# Design notebook: a minibinder for a PWI domain-containing protein

The target was a PWI domain-containing protein from *Polarella glacialis*.

Target sequence: MRNLIKQVPTDKKKAFEFEIDWQCVHDHNIIEKKLRPWVKKKVTEFLGNEEQGMIEFIMRKVTAQSKPEGILAELEGFLDDEAENFTLKMWRMLIFEVLRVKAR

Starting minibinder: MSEEEIKVRQAKIKVRFLMYVQMEEVRAAYGGSDPELYDRAYRAYERFLREVAEEEDVVKIAEIYVRAYKEIKALIQ

A model of the two together, with the target as the first chain:
């Protein structure tokens, strides 16, 4: 498990260029089981409450398989300097979960 | 960061998100069909962003949002 995370790019360009196996994401319900709980946590940190509108906005973008650069650009419009770190961590989590499922 | 500074930051994120969503709706409805109306709405949005960035009072931030929301809504009626 610790060695698997080392395979996930830390560099933004490399992480965003990683080819996501979206079929795997769908088949293992990664978005709902792993990403949504984390997004809820981060939105709560940003706003001081569990703002459903923002959570669903973000989840819709990932579910639609939006390009990570596009997601970042949209989030910069309201998260400002938090957008880059949030988007990168979200994408690295997605990569990690796909790798974890495939390594089994 | 102080409790007051945290509340101001949270208020700014909230109102910027709400205006972003409103502007997405305006772009979808008018961006192609009425570019001049869209441009007027976008100028109001830019003003909103500048005013929020300069403000440090949670109540005044909310007032800036309400004013911008109403201005943009009046354009598209």
């Amino acid at each position: 498990m610790r060695n698997l995370i080392k395979q996930v790019p830390t560099d933004k360009k490399k992480a965003f260029e990683f080819e996501i196996d979206w079929q795997c994401v769908h088949d293992h319900n990664i978005i709902e089981k792993k990403l949504r709980p984390w997004v809820k946590k981060k939105v709560t940190e940003f706003l001081g409450n569990e703002e459903q509108g923002m959570i669903e906005f973000i989840m819709r973008k990932v579910t639609a398989q939006s390009k990570p650069e596009g997601i970042l650009a949209e989030l910069e419009g309201f998260l400002d300097d938090e957008a880059e770190n949030f988007t990168l961590k979200m994408w690295r989590m997605l990569i990690f979960e796909v790798l974890r499922v495939k390594a089994r | 960061m102080s409790e007051e500074e945290i509340k101001v930051r949270q208020a700014k994120i909230k109102v910027r998100f709400l205006m972003y969503v409103q502007m997405e709706e305006v772009r979808a409805a008018y961006g192609g069909s009425d570019p001049e109306l869209y441009d007027r709405a976008y100028r109001a949005y830019e003003r909103f962003l500048r005013e929020v960035a300069e403000e440090e009072d949670v109540v005044k931030i909310a007032e800036i949002y309400v004013r911008a929301y109403k201005e943009i809504k009046a354009l598209i009626q």

All structures and outcomes in these notes were computed; none was measured in an experiment.

## 1. Q10Y + R16E + Y20L + E24D

The starting design served as the first template, and all four edits fell on its helix 1. Gln10 packed against the target's Leu47. Arg16 lay on the target's Phe78 and hydrogen-bonded to that residue's backbone. Tyr20 packed on Phe57, Glu74 and Phe78 of the target, with a hydrogen bond to Glu74, while the binder's Glu24 sat close to the same Glu74, like charge near like charge.

This design ranked far lower than the template, which was kept. The model found no dependable placement on the target, so the new residues' contacts cannot be described. One plausible factor is that leucine at 20 cannot hydrogen-bond to Glu74 through its side chain, but four edits moved together and none can be singled out.

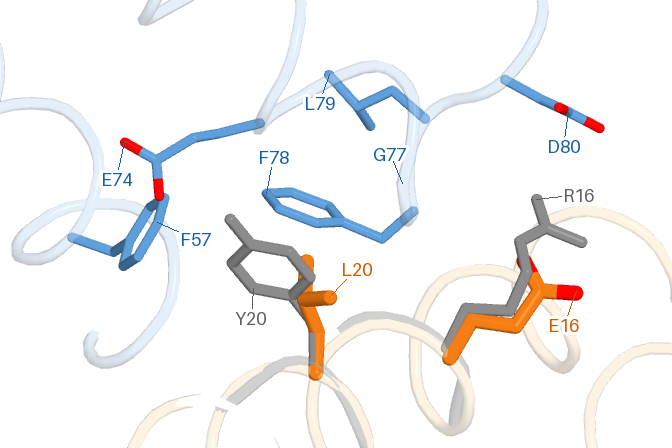
Close-up of Y20L and R16E laid onto the earlier design's pose, with the old side chains gray, the new ones orange and the target's Phe57, Glu74, Gly77, Phe78, Leu79 and Asp80 blue. The close-ups each come from a single predicted structure, whose polar contacts are dashed; the description keeps to bonds found in a majority of the models.

## 2. Q10L + I13W + R16V + Y20L

The template was still the starting design. Gln10 and Ile13 both packed on the target's Leu47. Arg16 held the backbone of Phe78 and lay on its ring, and Tyr20 joined Phe57, Glu74 and Phe78. The edits made positions 10, 16 and 20 aliphatic and put a large aromatic ring at 13.

The calculation strongly disfavored the change, and the template stood. No trustworthy pose emerged from which to read contacts. Valine's side chain cannot hydrogen-bond as Arg16 did, and leucine has the same limitation at 20; losing both polar links may have hurt, though the added bulk at 13 was never tested apart from them.

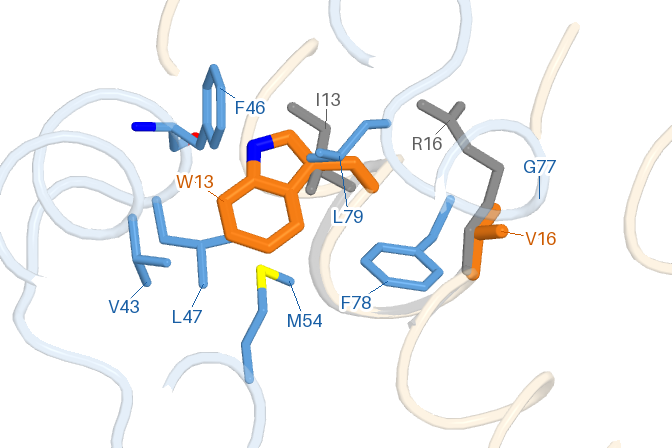
Close-up of I13W and R16V laid onto the earlier design's pose, with the target's Val43, Phe46, Leu47, Met54, Gly77, Phe78 and Leu79.

## 3. R9N + K14Q + R16I + Y45D

Three edits were on helix 1 and one on helix 2. In the template, Arg9 formed salt bridges with the target's Asp81 and Glu82, Lys14 packed on Glu51, and Arg16 made its contacts with Phe78. Tyr45, on helix 2, had only a slight contact with the target's Gly77.

The design was expected to be a much weaker binder, and none of its edits was carried forward. Its position on the target could not be modelled with confidence. The set removed three positive charges from the binder and added a negative one. Facing target acids such as Asp81 and Glu82, that is a likely handicap, although the individual shares remain unknown.

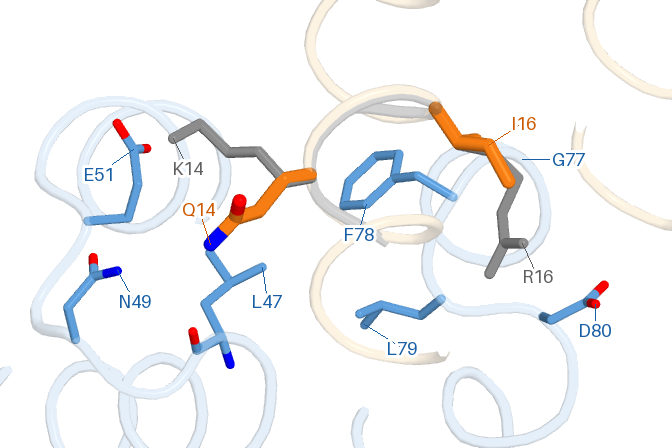
Close-up of R16I and K14Q laid onto the earlier design's pose, with the target's Leu47, Asn49, Glu51, Gly77, Phe78, Leu79 and Asp80.

## 4. K14Y + E24L

Both edits were on helix 1 of the starting design, which was still the template. Lys14 packed on the target's Glu51, and Glu24 sat near Glu74 with the same negative charge. The first edit exchanged a charged chain for an aromatic one, the second a charged chain for an aliphatic one.

The pair was expected to enhance affinity, and this design became the new template, carrying both edits. Tyr14 kept the contact with Glu51 and added Leu47, while Leu24 packed on Phe57. The unchanged Gln10 also gained a contact with Phe46. More nonpolar contact, together with the end of the repulsion near Glu74, probably helped; the two edits were not separated.

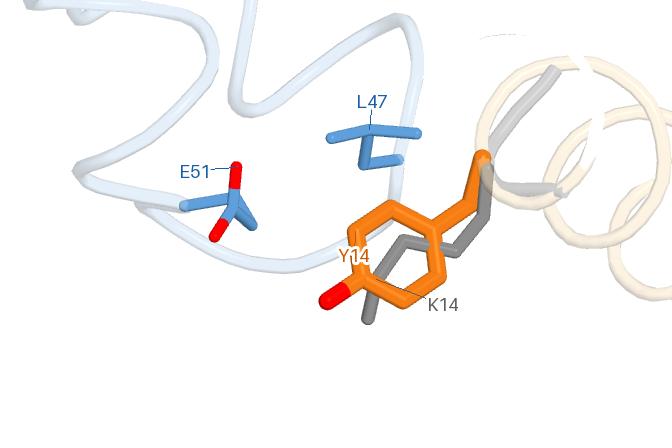
Close-up of K14Y with the target's Leu47 and Glu51.

## 5. Y14E + F17H + L24T + Y45F

Against the new template, Tyr14 packed on Leu47 and Glu51, and Leu24 on Phe57. Phe17 had the broadest set of contacts on helix 1, touching Gly53, Met54, Phe57 and Phe78 of the target. Tyr45 on helix 2 still grazed Gly77. Here the residues at 14, 17 and 24 became more polar, while the one at 45 lost its hydroxyl.

The modelled interface deteriorated severely, and the template was retained. The binder could not be docked convincingly, leaving no new contacts to report. Glutamate at 14 would have faced the target's Glu51, a like-charge pairing that may have contributed alongside the other three edits.

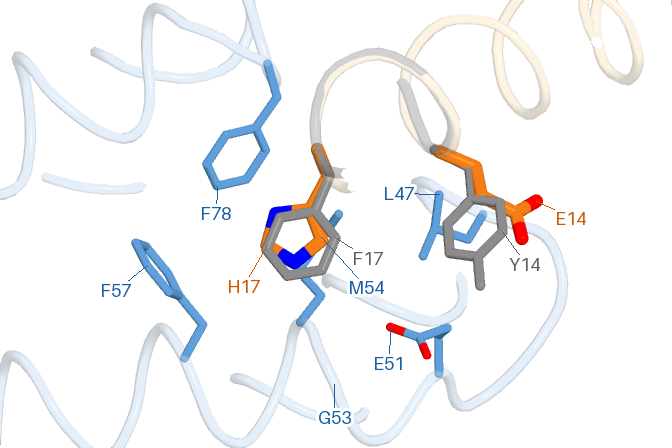
Close-up of F17H and Y14E laid onto the earlier design's pose, with the target's Leu47, Glu51, Gly53, Met54, Phe57 and Phe78.

## 6. R9K + Y14R + F17Y + Y20F

All four positions were on helix 1. Arg9 made salt bridges with Asp81 and Glu82 and packed on Glu82. Tyr14 covered Leu47 and Glu51, Phe17 reached Gly53, Met54, Phe57 and Phe78, and Tyr20 combined packing with its hydrogen bond to Glu74. One edit kept a positive charge, one introduced one, and the other two traded a hydroxyl between 17 and 20.

This design ranked lower than the template, though not by the wide margin of some earlier ones, and its edits were dropped. Lys9 preserved both salt bridges. Arg14 hydrogen-bonded to the backbone of Leu47 but lost Tyr14's packing. Tyr17 gained hydrogen bonds to the backbone of Gly53 and Met54 and touched Glu51, yet no longer packed on Phe57. Phe20 kept Phe57 and Phe78 but lost Glu74. Contacts from Gln10 to Phe46 and from Leu24 to Phe57 also disappeared. On balance, the new polar links seem not to have repaid the lost packing.

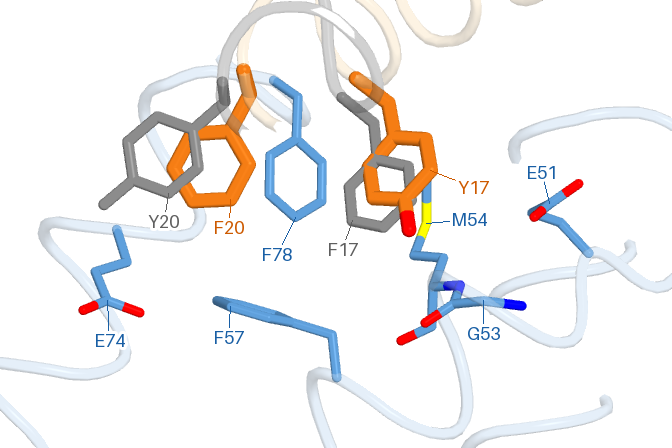
Close-up of F17Y and Y20F with the target's Glu51, Gly53, Met54, Phe57, Glu74 and Phe78.

## 7. E4R + R9K + F48Y + V58P

The template was still the K14Y + E24L design. Of these four positions, only Arg9 touched the target steadily, through Asp81 and Glu82. Glu4 on helix 1, Phe48 on helix 2 and Val58 on helix 3 had no lasting contact with it.

The design ranked higher, and all four edits entered the template. Lys9 again held the salt bridges with Asp81 and Glu82 and the packing on Glu82. Positions 4, 48 and 58 remained without steady contacts. The one listed gain was at the unchanged Gln10, which now hydrogen-bonded to the backbone of Glu45. The contacts do not show which edit produced the improvement.

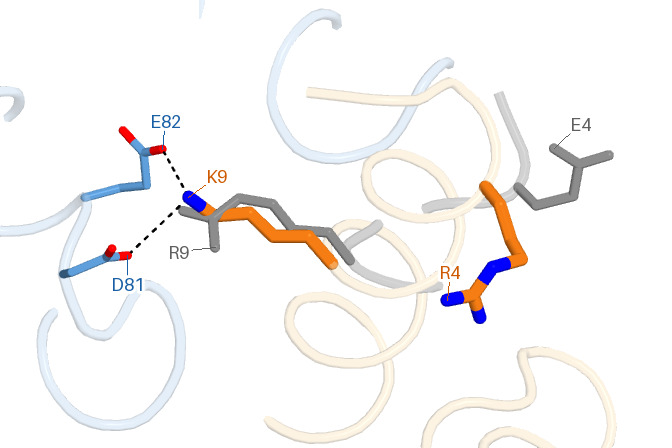
Close-up of R9K and E4R with the target's Asp81 and Glu82.

## 8. Q10I + Y20P

In the updated template, Gln10 hydrogen-bonded to the backbone of Glu45 and packed on Phe46 and Leu47. Tyr20 retained its packing on Phe57, Glu74 and Phe78 and its bond to Glu74. The edits placed a branched aliphatic residue at 10 and a proline within helix 1.

A much weaker binder was expected, so the template did not change. The predicted complex was too uncertain to give contacts. Proline tends to disrupt a helix from within, which may have mattered here, but Q10I changed at the same time.

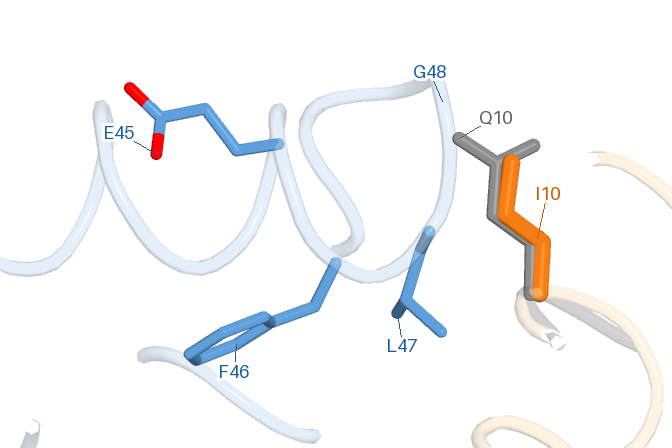
Close-up of Q10I laid onto the earlier design's pose, with the target's Glu45, Phe46, Leu47 and Gly48.

## 9. Q10V + I13V

These edits altered two neighbors on the face of helix 1. Gln10 linked to the backbone of Glu45 and packed on Phe46 and Leu47; Ile13 packed on Leu47. Both became valine.

The calculation placed this design far below the template, which was kept. Contacts could be read this time: Val10 touched only Leu47, and Val13 packed on Phe78 instead of Leu47. Valine cannot replace glutamine's side-chain hydrogen bond, a probable part of the loss, though the smaller residue at 13 may have added to it.

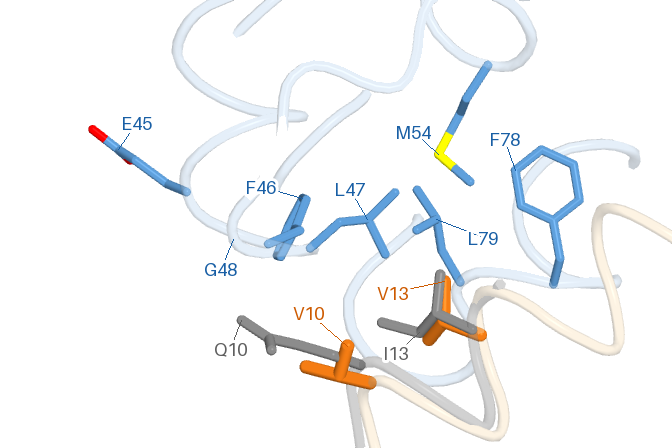
Close-up of I13V and Q10V with the target's Glu45, Phe46, Leu47, Gly48, Met54, Phe78 and Leu79.

## 10. I13W + Y14D + F17Y + Y20N

Ile13 packed on Leu47, and Tyr14 on Leu47 and Glu51. Phe17 touched Gly53, Met54, Phe57 and Phe78, while Tyr20 engaged Phe57, Glu74 and Phe78. The edits brought in a larger ring at 13, an acid at 14, a hydroxyl at 17 and a small polar chain at 20.

Affinity was expected to fall sharply, and the edits were discarded. No firm pose was available. Aspartate near the target's Glu51 would again set like charges together, one possible cause among four.

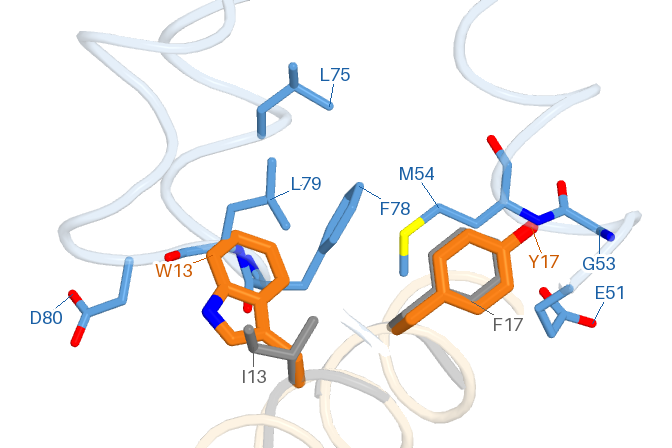
Close-up of I13W and F17Y laid onto the earlier design's pose, with the target's Glu51, Gly53, Met54, Leu75, Phe78, Leu79 and Asp80.

## 11. Q10W + R16M + F17L + Y20K

Gln10 held Glu45's backbone and packed on Phe46 and Leu47. Arg16 hydrogen-bonded to the backbone of Phe78 and packed on its side chain. Phe17 and Tyr20 supplied aromatic contacts around Phe57 and Phe78. Each of the four received a different kind of side chain.

The result ranked far beneath the template, which carried on unaltered. The binder's placement was unresolved. Two aromatic rings had been removed from a partly aromatic surface, a reasonable but unproven explanation.

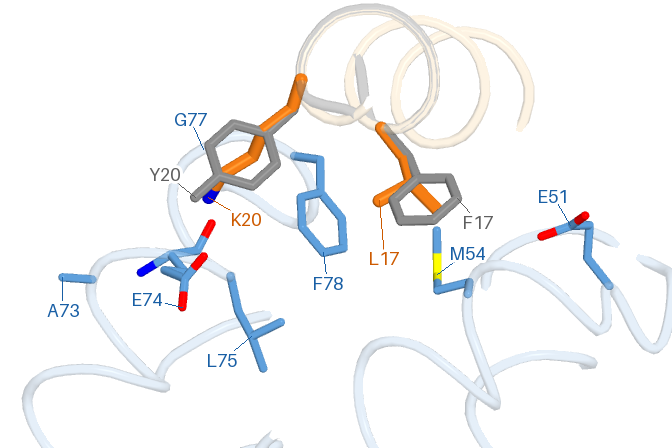
Close-up of F17L and Y20K laid onto the earlier design's pose, with the target's Glu51, Met54, Ala73, Glu74, Leu75, Gly77 and Phe78.

## 12. K9V + I13K + Y14F + Y20K

Lys9 bridged Asp81 and Glu82, Ile13 packed on Leu47, Tyr14 on Leu47 and Glu51, and Tyr20 on Phe57, Glu74 and Phe78. The edits removed a charge at 9, added charges at 13 and 20, and took the hydroxyl from 14.

The calculation disfavored the set heavily, and the template held. Its contacts could not be assigned with confidence. Valine cannot form Lys9's salt bridges, which likely cost something, but the combination hides how much.

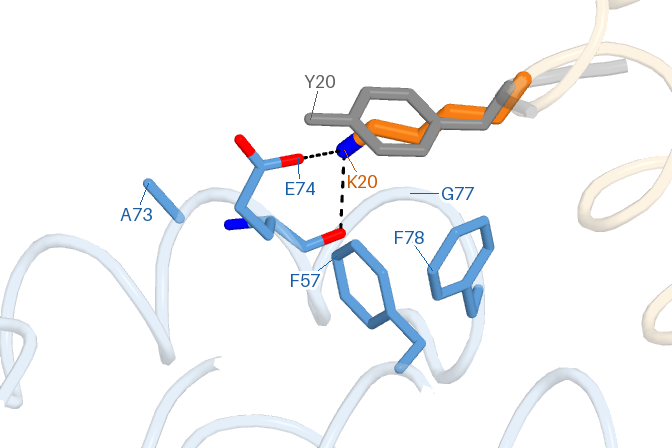
Close-up of Y20K with the target's Phe57, Ala73, Glu74, Gly77 and Phe78.

## 13. Q10R + I13A

The same two neighbors changed again: Gln10, with its bond to Glu45's backbone and packing on Phe46 and Leu47, and Ile13, packed on Leu47. One became long and positively charged, the other very small.

The modelled interface was much poorer, and neither edit was adopted. Arg10 kept the hydrogen bond to Glu45's backbone and packed on Leu47 and Gly48, but not Phe46. Ala13 made only faint contacts with Leu47, Met54, Phe78 and Leu79. Nearby, Arg16 exchanged its hydrogen bond to Phe78's backbone for a salt bridge with Asp80, and Tyr20 lost Phe78. Alanine's small size probably weakened the packing at 13.

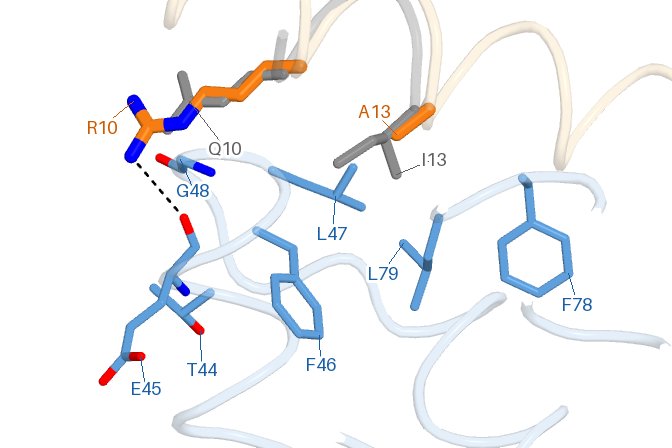
Close-up of Q10R and I13A with the target's Thr44, Glu45, Phe46, Leu47, Gly48, Phe78 and Leu79.

## 14. I13A + F17V

Ile13 packed on the target's Leu47, and Phe17 on Gly53, Met54, Phe57 and Phe78. Both edits shortened nonpolar side chains on helix 1.

This design was expected to bind far more weakly, leaving the template in place. It had no settled pose. Less nonpolar surface at both positions is a likely reason, without showing which reduction counted more.

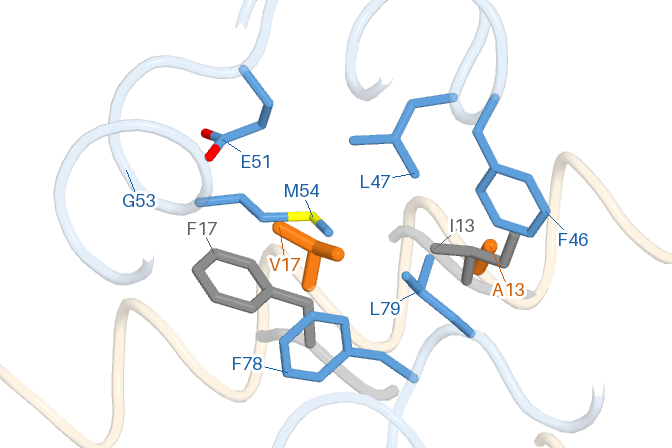
Close-up of F17V and I13A with the target's Phe46, Leu47, Glu51, Gly53, Met54, Phe78 and Leu79.

## 15. K9H + R16N + F17L + Y20F

Lys9 made salt bridges with Asp81 and Glu82. Arg16 held Phe78's backbone, Phe17 packed on Gly53, Met54, Phe57 and Phe78, and Tyr20 both packed and hydrogen-bonded to Glu74. The edits shortened 9 and 16, removed the ring at 17 and took only the hydroxyl from 20.

The design fell far down the ranking, and the template persisted. Again, the model gave no secure arrangement. Phenylalanine cannot make Tyr20's side-chain hydrogen bond to Glu74, a possible contributor among several.

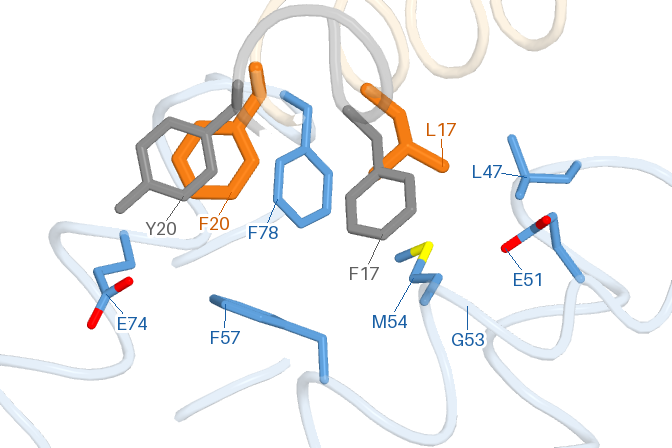
Close-up of F17L and Y20F with the target's Leu47, Glu51, Gly53, Met54, Phe57, Glu74 and Phe78.

## 16. Q10M + I13V

Gln10 bonded to Glu45's backbone and packed on Phe46 and Leu47, with Ile13 beside it on Leu47. Methionine offered a flexible nonpolar chain at 10, and valine a slightly smaller one at 13.

A large drop in affinity was expected, and the template was left unchanged. Met10 packed on Leu47 and Gly48, while Val13 still packed on Leu47. Methionine could not preserve glutamine's hydrogen bond to Glu45's backbone, which may explain part of the decline.

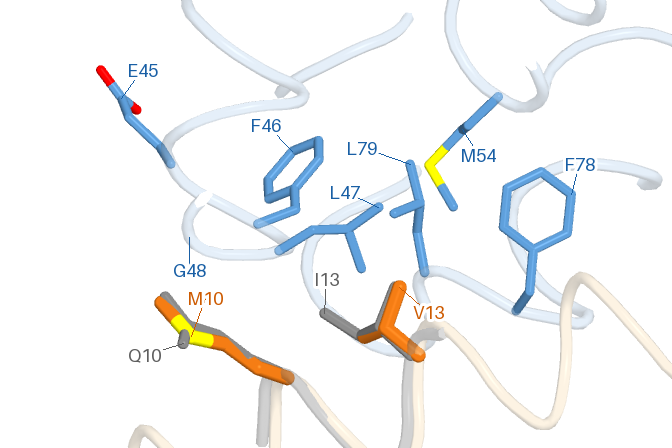
Close-up of Q10M and I13V with the target's Glu45, Phe46, Leu47, Gly48, Met54, Phe78 and Leu79.

## The best design

The overall best was the design from entry 7, which carried E4R + R9K + K14Y + E24L + F48Y + V58P and ranked far higher than the starting design. Its interface was predicted with confidence.

Final minibinder: MSEREIKVKQAKIYVRFLMYVQMLEVRAAYGGSDPELYDRAYRAYERYLREVAEEEDPVKIAEIYVRAYKEIKALIQ

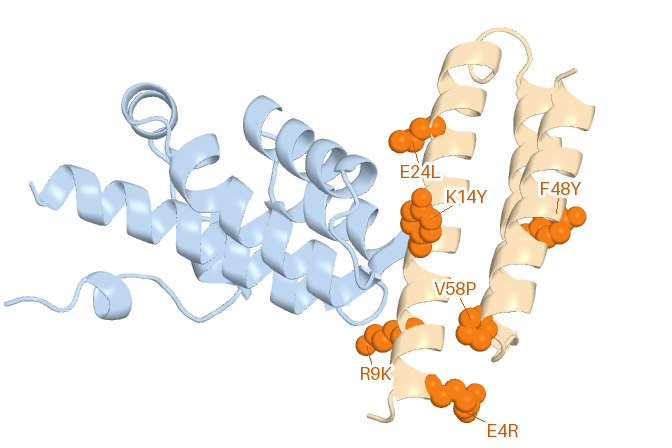
The whole final complex, with the target pale blue, the binder pale orange and the side chains that differ from the start shown as orange spheres.

## What this target wants from a binder

The predictions favored a binder whose helix 1 carried the interface. At 9, a positive side chain suited the target's Asp81 and Glu82: arginine and lysine both made the salt bridges, while designs with asparagine, valine or histidine fared much worse, always alongside other edits. At 10, glutamine paired a hydrogen bond to Glu45's backbone with packing on Phe46 and Leu47. Arginine kept that bond in a design that still ranked far lower, so the bond alone did not suffice.

Isoleucine at 13 was the best choice seen against Leu47, but every replacement came with another edit. Tyrosine at 14 covered Leu47 and Glu51; acids there are best avoided near Glu51. Arginine at 16 served Phe78 through both its backbone and its side chain, and no substitute was favored.

Phenylalanine at 17 and tyrosine at 20 formed the aromatic center, around Phe57 and Phe78, with Tyr20 also bonding to Glu74. Smaller, nonaromatic or more polar replacements at 17 all appeared in lower-ranked designs, as did every replacement at 20, including phenylalanine. At 24, leucine came with an improvement and removed a negative charge near Glu74, but its contact with Phe57 was not among those listed for the final interface. The edits at 4, 48 and 58 lay outside the steady contacts, and their individual value remains open.